A nanobody against UPF0122 protein GX666_00490

The binder covers a mostly helical surface of UPF0122 protein GX666_00490, from Bacillota, where leucines and aromatic side chains lie among charged ones. The target sequence may represent just one domain of the protein, and the binder is a nanobody (VHH) of 112 residues. All structures and binding outcomes here are a computer model's predictions, not measurements.

Target sequence: MIKDIVRLNSLYDYYGKLLTENQSRSFYYYYRLDYTLSEIAEEIGISKQGVSENLKRAVKELERFEENLLLKNKSNRIKELIGIIKDDLYEACSDNKDIIILLDEIVEELDA

Starting nanobody: EVQLVESGGGLVQAGGSLRLSCVASGITIRYDLLAWYRQPPGNERDWVATIHLENTVYADSVKGRFTVSRDNAKNTLYLQMNSLEPEDTATYYCWDKKYDIWGQGTLVTVSS

The two are predicted to dock like this:
Amino acid sequence: MIKDIVRLNSLYDYYGKLLTENQSRSFYYYYRLDYTLSEIAEEIGISKQGVSENLKRAVKELERFEENLLLKNKSNRIKELIGIIKDDLYEACSDNKDIIILLDEIVEELDA
Amino acid sequence: EVQLVESGGGLVQAGGSLRLSCVASGITIRYDLLAWYRQPPGNERDWVATIHLENTVYADSVKGRFTVSRDNAKNTLYLQMNSLEPEDTATYYCWDKKYDIWGQGTLVTVSS
């Protein structure tokens, strides 16, 4: 549950502007501001059930956007490669072959 | 100066086609997440289509009829609109997520 909230908020950071206004508002109030369904319903002027449906649709759309656009996955992979480079630099006074290979991987990922 | 400029809008009969262009200056759009939105008269701005690198995703209302593409050499985003319906009447905007900038819009009017 807590990991799912973190994951969903990360997706919202990438794709929130692609949601409809009602989906975006419902998501933001619920997942960012910790409003109850009743509070959101009052705030945006629809039923509690309507808020629940907006949230379900928003989550489904955020997941569809990531499935097709892969911004989060690519960002996480780039961060992973940077971490490997940093660890190698910390350990090394060695030949730079491992660093060159990782740099080539970063460039290839950016060009994809 | 960083700028997005849409063009290609106009009056077209239902069933017709138009191609919209969005020329970027002051930035290179090749690696950016780019989107088309539309604002029907008297309504809020709605997401239409997104392209990032070679990946695309479309709103359900335009899937199969609209195609988003990018010409990196011309630094230009396109929207090919086929089988136009009166409900497609709107001002169309392009958006670059990285810089959070919008064009001024181009009006498309679809007559029945």

Residues are numbered sequentially along each chain, without an antibody numbering scheme. At the start, the nanobody's CDR2 and neighbouring framework lie over target Leu18, Phe65, Leu69 and Leu71, while CDR3 meets target Tyr14 and Lys17. Every substitution is in the binder. Each variant is built on and compared with the baseline, the best design up to that point.

Variant 1. Glu54Asp leaves the nanobody about as likely to bind, by the model. Neither acidic side chain makes a lasting contact with the target from this CDR2 position, so shortening it probably matters little. The starting design remains the baseline.

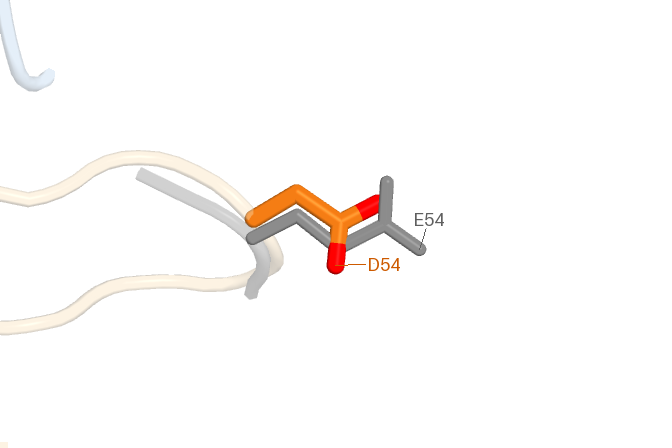
Glu54Asp, with no target residue near enough to draw; close-ups show the old side chain in gray, the new one in orange and target residues in blue. Throughout, dashed lines are the polar contacts of just the one model drawn; the text counts only contacts that most of the models share.

Variant 2. Tyr31Arg, His52Ile, Leu53Met and Val57Ser together give a far poorer predicted binder, which the model cannot place with confidence. In the baseline, His52 rests on target Leu71 and Val57 on target Phe65, Asn68 and Leu69, while Tyr31 and Leu53 make little or no contact. A polar serine may suit that largely nonpolar patch badly, but no single substitution can be blamed. None is kept.

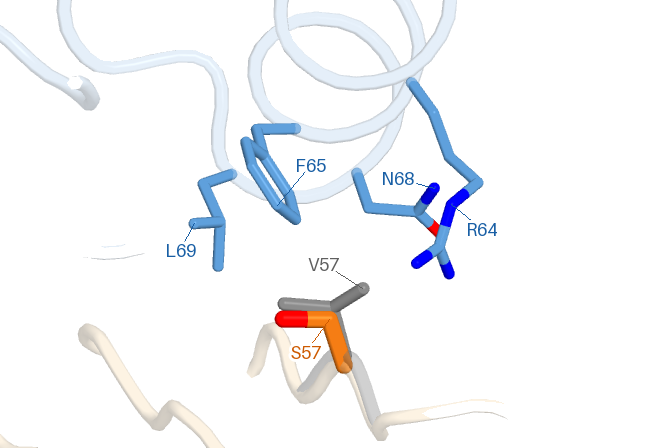
Val57Ser, overlaid on the baseline pose, with target Arg64, Phe65, Asn68 and Leu69.

Variant 3. With Leu53Ile, the nanobody is neither a better nor a poorer predicted binder. Both isomers only graze target Lys74, which suggests that side-chain shape counts for little here. Leu53 stays.

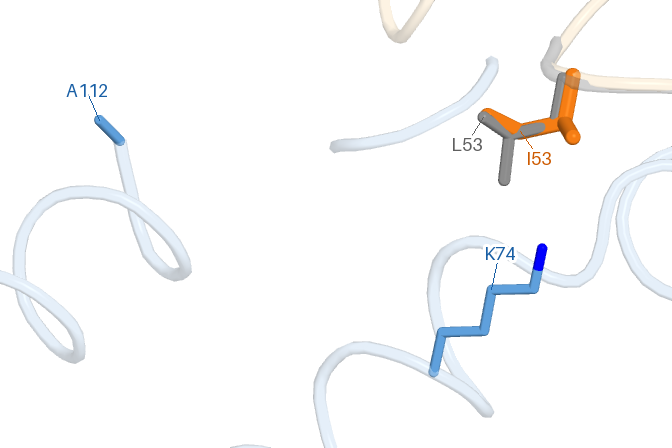
Leu53Ile beside target Lys74 and Ala112.

Variant 4. Thr50Glu makes the nanobody far less likely to bind, by the model. Thr50 in CDR2 sits against target Leu69, and with glutamate no reliable complex emerges. The likely cost is burying a charge against a hydrocarbon side chain that cannot replace the water it loses. The baseline is unchanged.

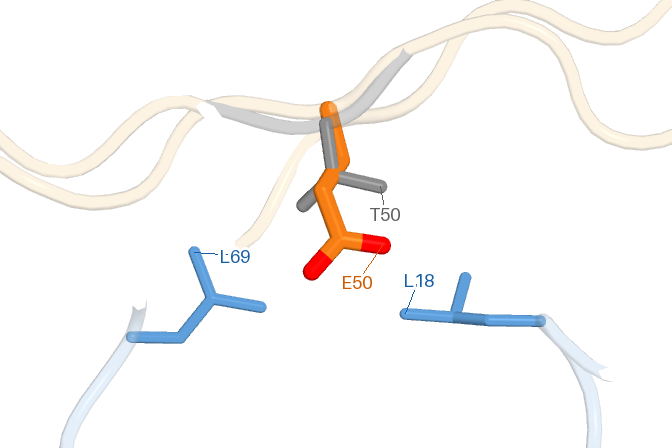
Thr50Glu, overlaid on the baseline pose, with target Leu18 and Leu69.

Variant 5. Combining Tyr31Trp, Leu53Ile, Tyr58Leu and Lys97Tyr yields a much poorer predicted binder, with an uncertain pose. In the baseline, the backbone of Tyr58 hydrogen-bonds to target Arg64, and Lys97 in CDR3 lies against target Tyr14. Leu53Ile was neutral alone, so suspicion falls on the other three substitutions, whose effects cannot be separated. All are dropped.

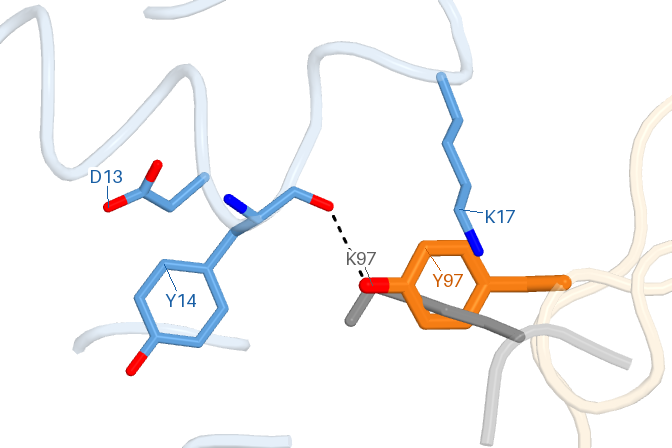
Lys97Tyr with target Asp13, Tyr14 and Lys17.

Variant 6. His52Tyr, Asn55Gly, Lys97Arg and Tyr99Gly produce a better predicted binder. Tyr52 reaches target Leu69 as well as Leu71, where histidine touched only the latter. Arg97 keeps lysine's contact with target Tyr14, adds a hydrogen bond to that residue's backbone, and extends to target Leu71. Gly55 gives up most of asparagine's contact with target Leu69, and position 99 has no stable contact before or after. Elsewhere, binder Thr50 now meets target Leu18, and binder Leu53 settles against target Lys74.

The larger ring at 52 and the guanidinium group at 97 are plausible sources of the gain, though neither is tested alone. All four substitutions enter the baseline.

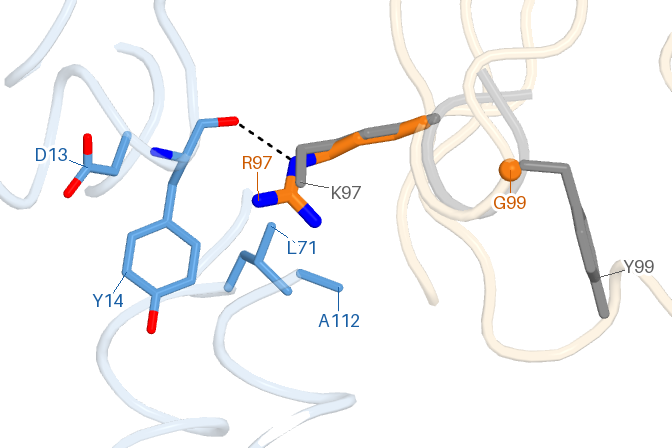
Lys97Arg and Tyr99Gly with target Asp13, Tyr14, Leu71 and Ala112.

Variant 7. The nanobody carrying Tyr52His and Val57Ile is much less likely to bind, by the model, and has no dependable placement. Restoring histidine removes the tyrosine that spans target Leu69 and Leu71, while isoleucine adds bulk where Val57 meets target Phe65 and Leu69. Histidine was compatible with the starting pose, so crowding at 57 may contribute. Neither substitution is retained.

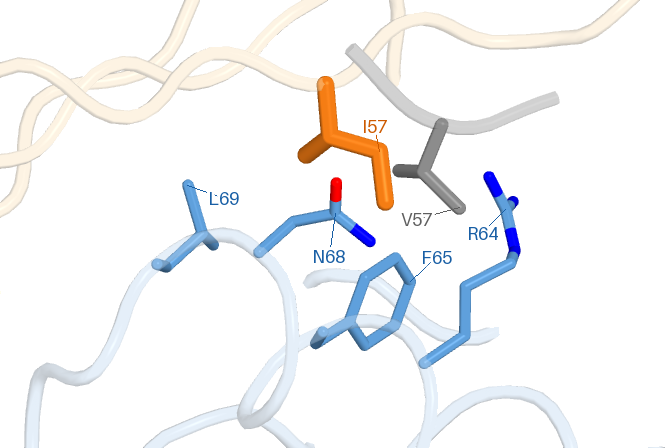
Val57Ile with target Arg64, Phe65, Asn68 and Leu69.

Variant 8. Leu33Glu with Val57Lys is a far poorer predicted binder. In the baseline, Leu33 in CDR1 leans on target Tyr15, and Val57 on target Phe65 and Leu69. Both substitutions put a charge into a hydrophobic contact, and either could explain why the model finds no convincing pose. The baseline stands.

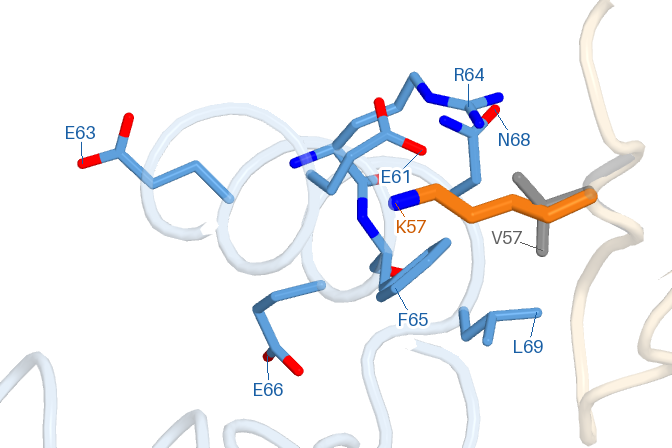
Val57Lys, overlaid on the baseline pose, with target residues including Arg64, Phe65, Asn68 and Leu69.

Variant 9. By the model, Arg97Ile and Asp100Ala leave the nanobody far less likely to bind, and its position on the target becomes unclear. Isoleucine cannot supply the hydrogen bond that Arg97 makes to the backbone of target Tyr14, and alanine cannot form the salt bridge of Asp100 with target Lys17. Losing these polar CDR3 anchors together probably explains the result. Both original residues stay.

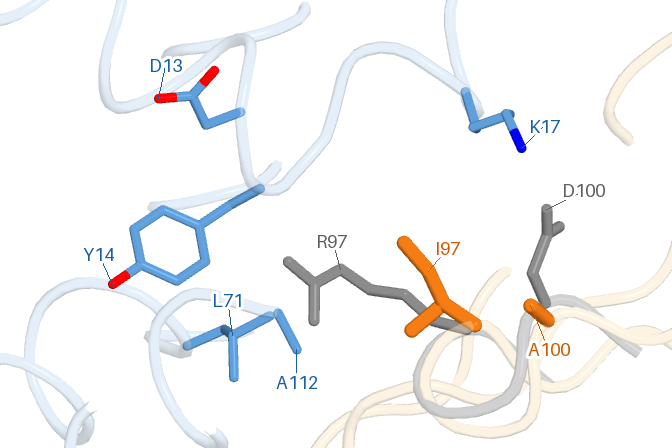
Arg97Ile and Asp100Ala, overlaid on the baseline pose, with target Asp13, Tyr14, Lys17 and Leu71.

Variant 10. Tyr52Arg gives a much poorer predicted binder, for which no trustworthy pose is found. The tyrosine ring offers a broad, uncharged face to target Leu69 and Leu71, and a flexible, charged arginine is presumably a poor match for those leucines. Tyr52 is retained.

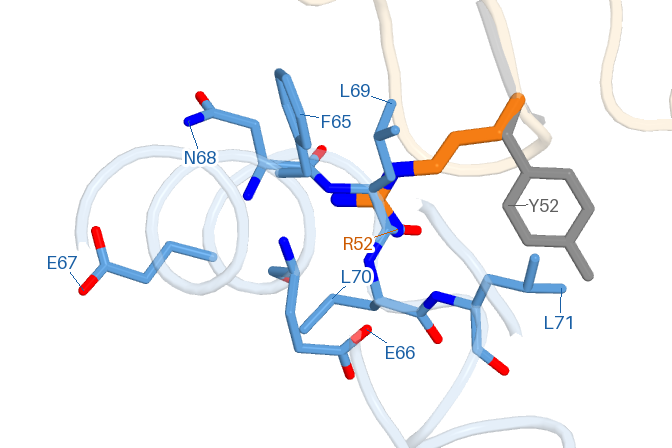
Tyr52Arg, overlaid on the baseline pose, with the target stretch from Phe65 to Leu71.

Variant 11. With Tyr52Gly and Arg97Asp, the nanobody is far less likely to bind, by the model, and is not confidently docked. Glycine removes the ring covering target Leu69 and Leu71. Aspartate replaces the long, positive side chain reaching target Tyr14 and Leu71 with a short, negative one. Target Leu71 may therefore lose cover from both CDR2 and CDR3. The pair is discarded.

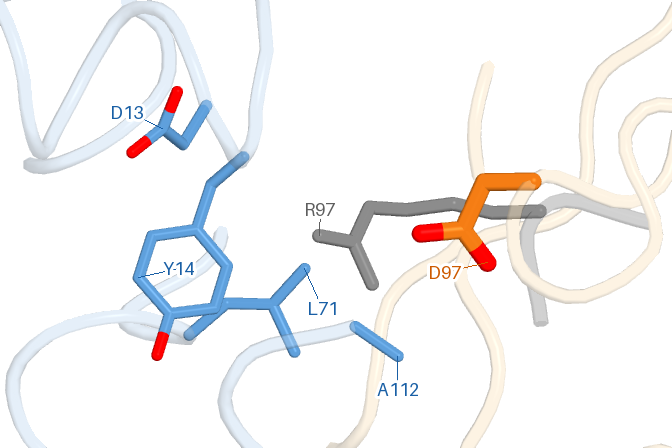
Arg97Asp with target Asp13, Tyr14, Leu71 and Ala112.

Variant 12. Leu33Ile is a far poorer predicted binder, and the model no longer settles on a pose. Leu33 contacts target Tyr15, and isoleucine has the same size and similar hydrophobicity. Branching closer to the backbone may spoil the fit or disturb the nanobody locally, but the contacts alone do not explain so large an effect. Leu33 stays.

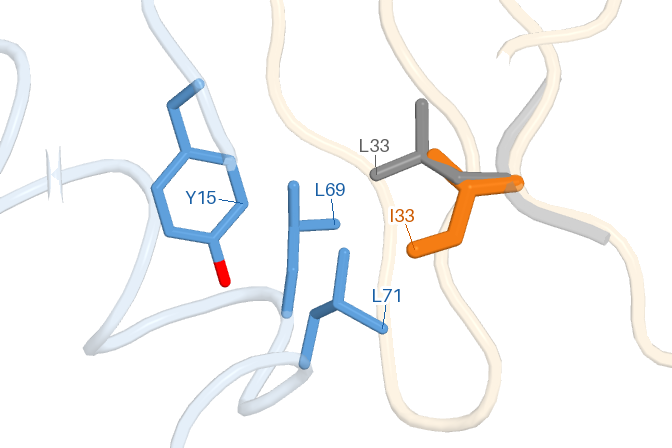
Leu33Ile, overlaid on the baseline pose, with target Tyr15, Leu69 and Leu71.

Variant 13. Arg30Ala and Leu53Gly make the nanobody more likely to bind, by the model. Position 30 in CDR1 has no persistent target contact with either residue, and Gly53 loses the packing of leucine against target Lys74. That contact appears dispensable, but its loss does not explain the gain, which could come from an indirect effect on the loops. Both substitutions are carried into the baseline.

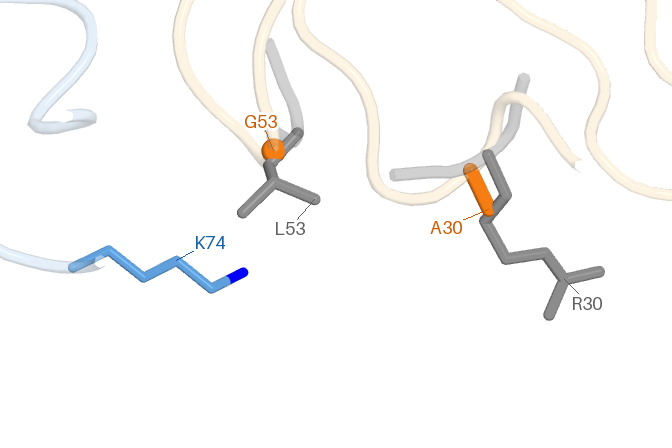
Leu53Gly and Arg30Ala, with target Lys74.

Variant 14. Tyr58Asn plus Arg97Trp results in a much poorer predicted binder, although much of the contact pattern survives. Asn58 retains the main-chain hydrogen bond to target Arg64. Trp97 still touches target Tyr14 and Leu71 and hydrogen-bonds to the Tyr14 backbone. It lacks the bond to the backbone of target Asp13 that Arg97 makes in this baseline, and binder Thr50 loses target Leu18.

These modest changes only partly account for the drop. The missing positive charge at 97 or the missing ring at 58 may also matter. Neither substitution is adopted.

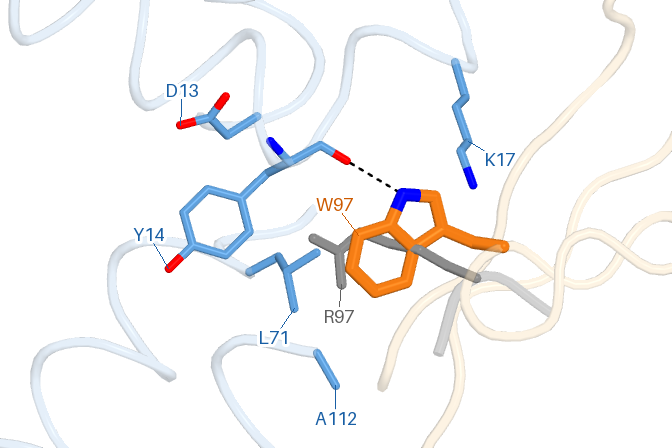
Arg97Trp with target Asp13, Tyr14, Lys17 and Leu71.

Variant 15. Thr50Ile gives a better predicted binder. Threonine touches target Leu18 and Leu69, and isoleucine keeps both while also reaching target Phe65. Around it, binder Trp47 gains a hydrogen bond to the backbone of target Leu18, Trp95 comes against that same leucine, and Val57 contacts target Asn68.

Isoleucine keeps threonine's branched shape but is larger and has no hydroxyl, so it probably fills this hydrophobic site better. That reading also fits the result with glutamate in variant 4. Ile50 joins the baseline.

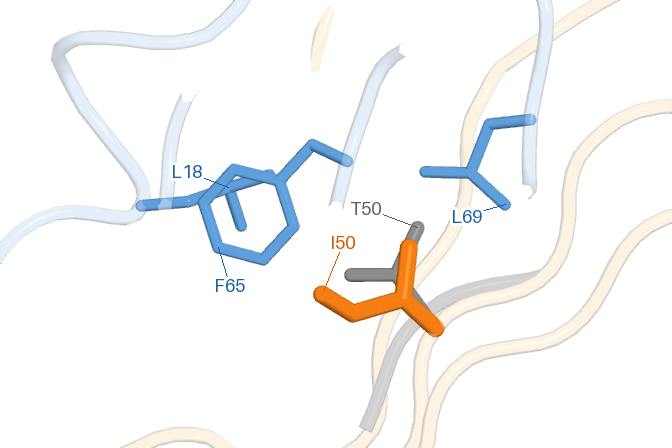
Thr50Ile with target Leu18, Phe65 and Leu69.

Variant 16. A nanobody with Leu33Phe, Ile50Arg, Tyr52Glu and Lys98Asn is far less likely to bind, by the model, and its pose is unresolved. Positions 50 and 52 bring charges to the patch formed by target Leu18, Phe65, Leu69 and Leu71. Phenylalanine adds bulk where Leu33 meets target Tyr15 and Leu18. Asparagine gives up the salt bridge of Lys98 to target Glu109, whose backbone the lysine also hydrogen-bonds. Any of these could hurt, and none is kept.

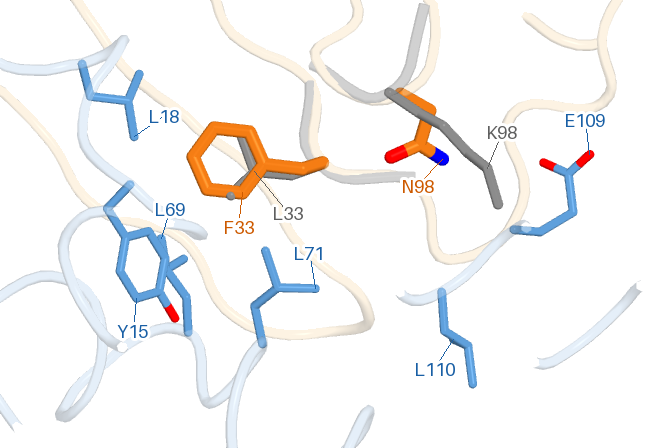
Lys98Asn and Leu33Phe, overlaid on the baseline pose, with target residues including Tyr15, Leu18 and Glu109.

Variant 17. Leu33Tyr, Tyr52Phe, Thr56Ile and Tyr58Ser add up to a far poorer predicted binder with no well-defined pose. Tyr33 may be too large for the space beside target Tyr15 and Leu18. Phe52 keeps a ring for target Leu69 and Leu71 but loses the hydroxyl. Thr56 only brushes target Asn68 and Leu69, and Tyr58 binds target Arg64 through its main chain, which serine also has. The cause is not isolated, and the baseline holds.

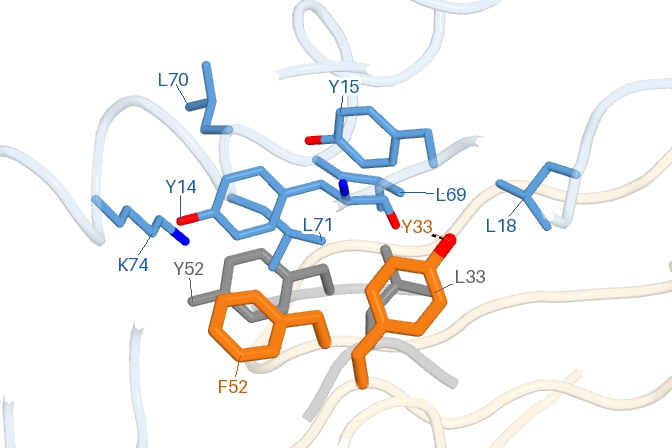
Leu33Tyr and Tyr52Phe with target residues including Tyr15, Leu18, Leu69 and Leu71.

Variant 18. Arg97Asp, this time alone, makes binding much less likely, by the model. Aspartate forms a salt bridge with target Lys17 but gives up arginine's contacts with target Tyr14 and Leu71. Binder Leu33 loses target Tyr15, Trp47 loses its hydrogen bond to target Leu18, and Lys98 no longer packs against target Glu109. Meanwhile, binder Tyr37 bonds to the backbone of target Leu18, and binder Glu44 and Asp46 touch target Thr20.

The nanobody seems to shift on the surface, and the new salt bridge apparently cannot make up for what is lost. Arg97 is retained.

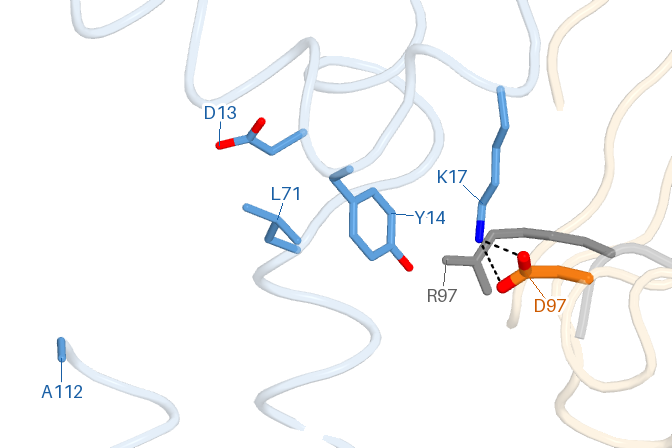
Arg97Asp with target Asp13, Tyr14, Lys17 and Leu71.

Variant 19. Gly53Asp, Gly55Tyr, Val57Ile and Arg97Leu make a far poorer predicted binder that the model cannot position reliably. Gly53 just skims target Lys74, and Gly55 skims target Asn68 and Leu69, so new side chains there may crowd the target or strain CDR2. Isoleucine again enlarges the residue facing target Phe65 and Leu69, and leucine cannot reproduce the hydrogen bond from Arg97 to the backbone of target Tyr14. Their separate effects are unknown, and all four are set aside.

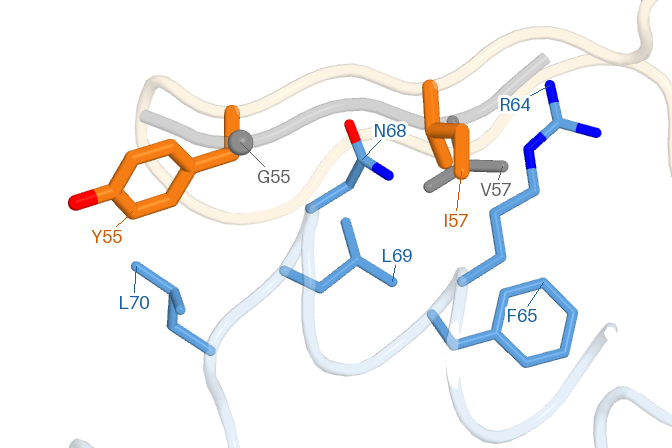
Val57Ile and Gly55Tyr with target Arg64, Phe65, Asn68, Leu69 and Leu70.

The best design overall is variant 15, which carries Arg30Ala, Thr50Ile, His52Tyr, Leu53Gly, Asn55Gly, Lys97Arg and Tyr99Gly. It is a far better predicted binder than the starting nanobody, and its interface is modelled with confidence.

Final nanobody: EVQLVESGGGLVQAGGSLRLSCVASGITIAYDLLAWYRQPPGNERDWVAIIYGEGTVYADSVKGRFTVSRDNAKNTLYLQMNSLEPEDTATYYCWDRKGDIWGQGTLVTVSS

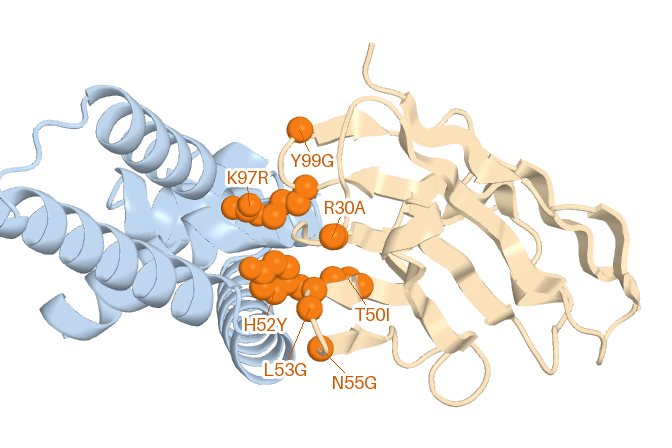
The final complex, with the target in pale blue, the binder in pale orange and the side chains that differ from the start as orange spheres.

On this target, the predictions favor close, uncharged packing over Tyr15, Leu18, Phe65, Leu69 and Leu71. The binder supplies it with isoleucine at 50, tyrosine at 52, leucine at 33 and valine at 57, supported by Trp47 and Trp95. Single substitutions back the choices at 33, 50 and 52, whereas position 57 is only ever changed alongside others.

Around that core, the predictions favor arginine at binder position 97, long enough to reach target Leu71 while hydrogen-bonding to the backbone of target Tyr14. The modelled interface also pairs binder Asp100 with target Lys17, binder Lys98 with target Glu109, and binder Asp60 with target Arg64, though none of these salt bridges is tested alone. The main chain of binder Tyr58 also holds target Arg64. Small residues are accommodated at binder positions 30, 53, 55 and 99.

The predictions argue against charges at binder positions 50 and 52, and against replacing Arg97, even with an aspartate that gains a salt bridge. They also discourage changing the shape of Leu33 and, less conclusively, Val57, since a seemingly conservative swap can be enough to lose the modelled pose.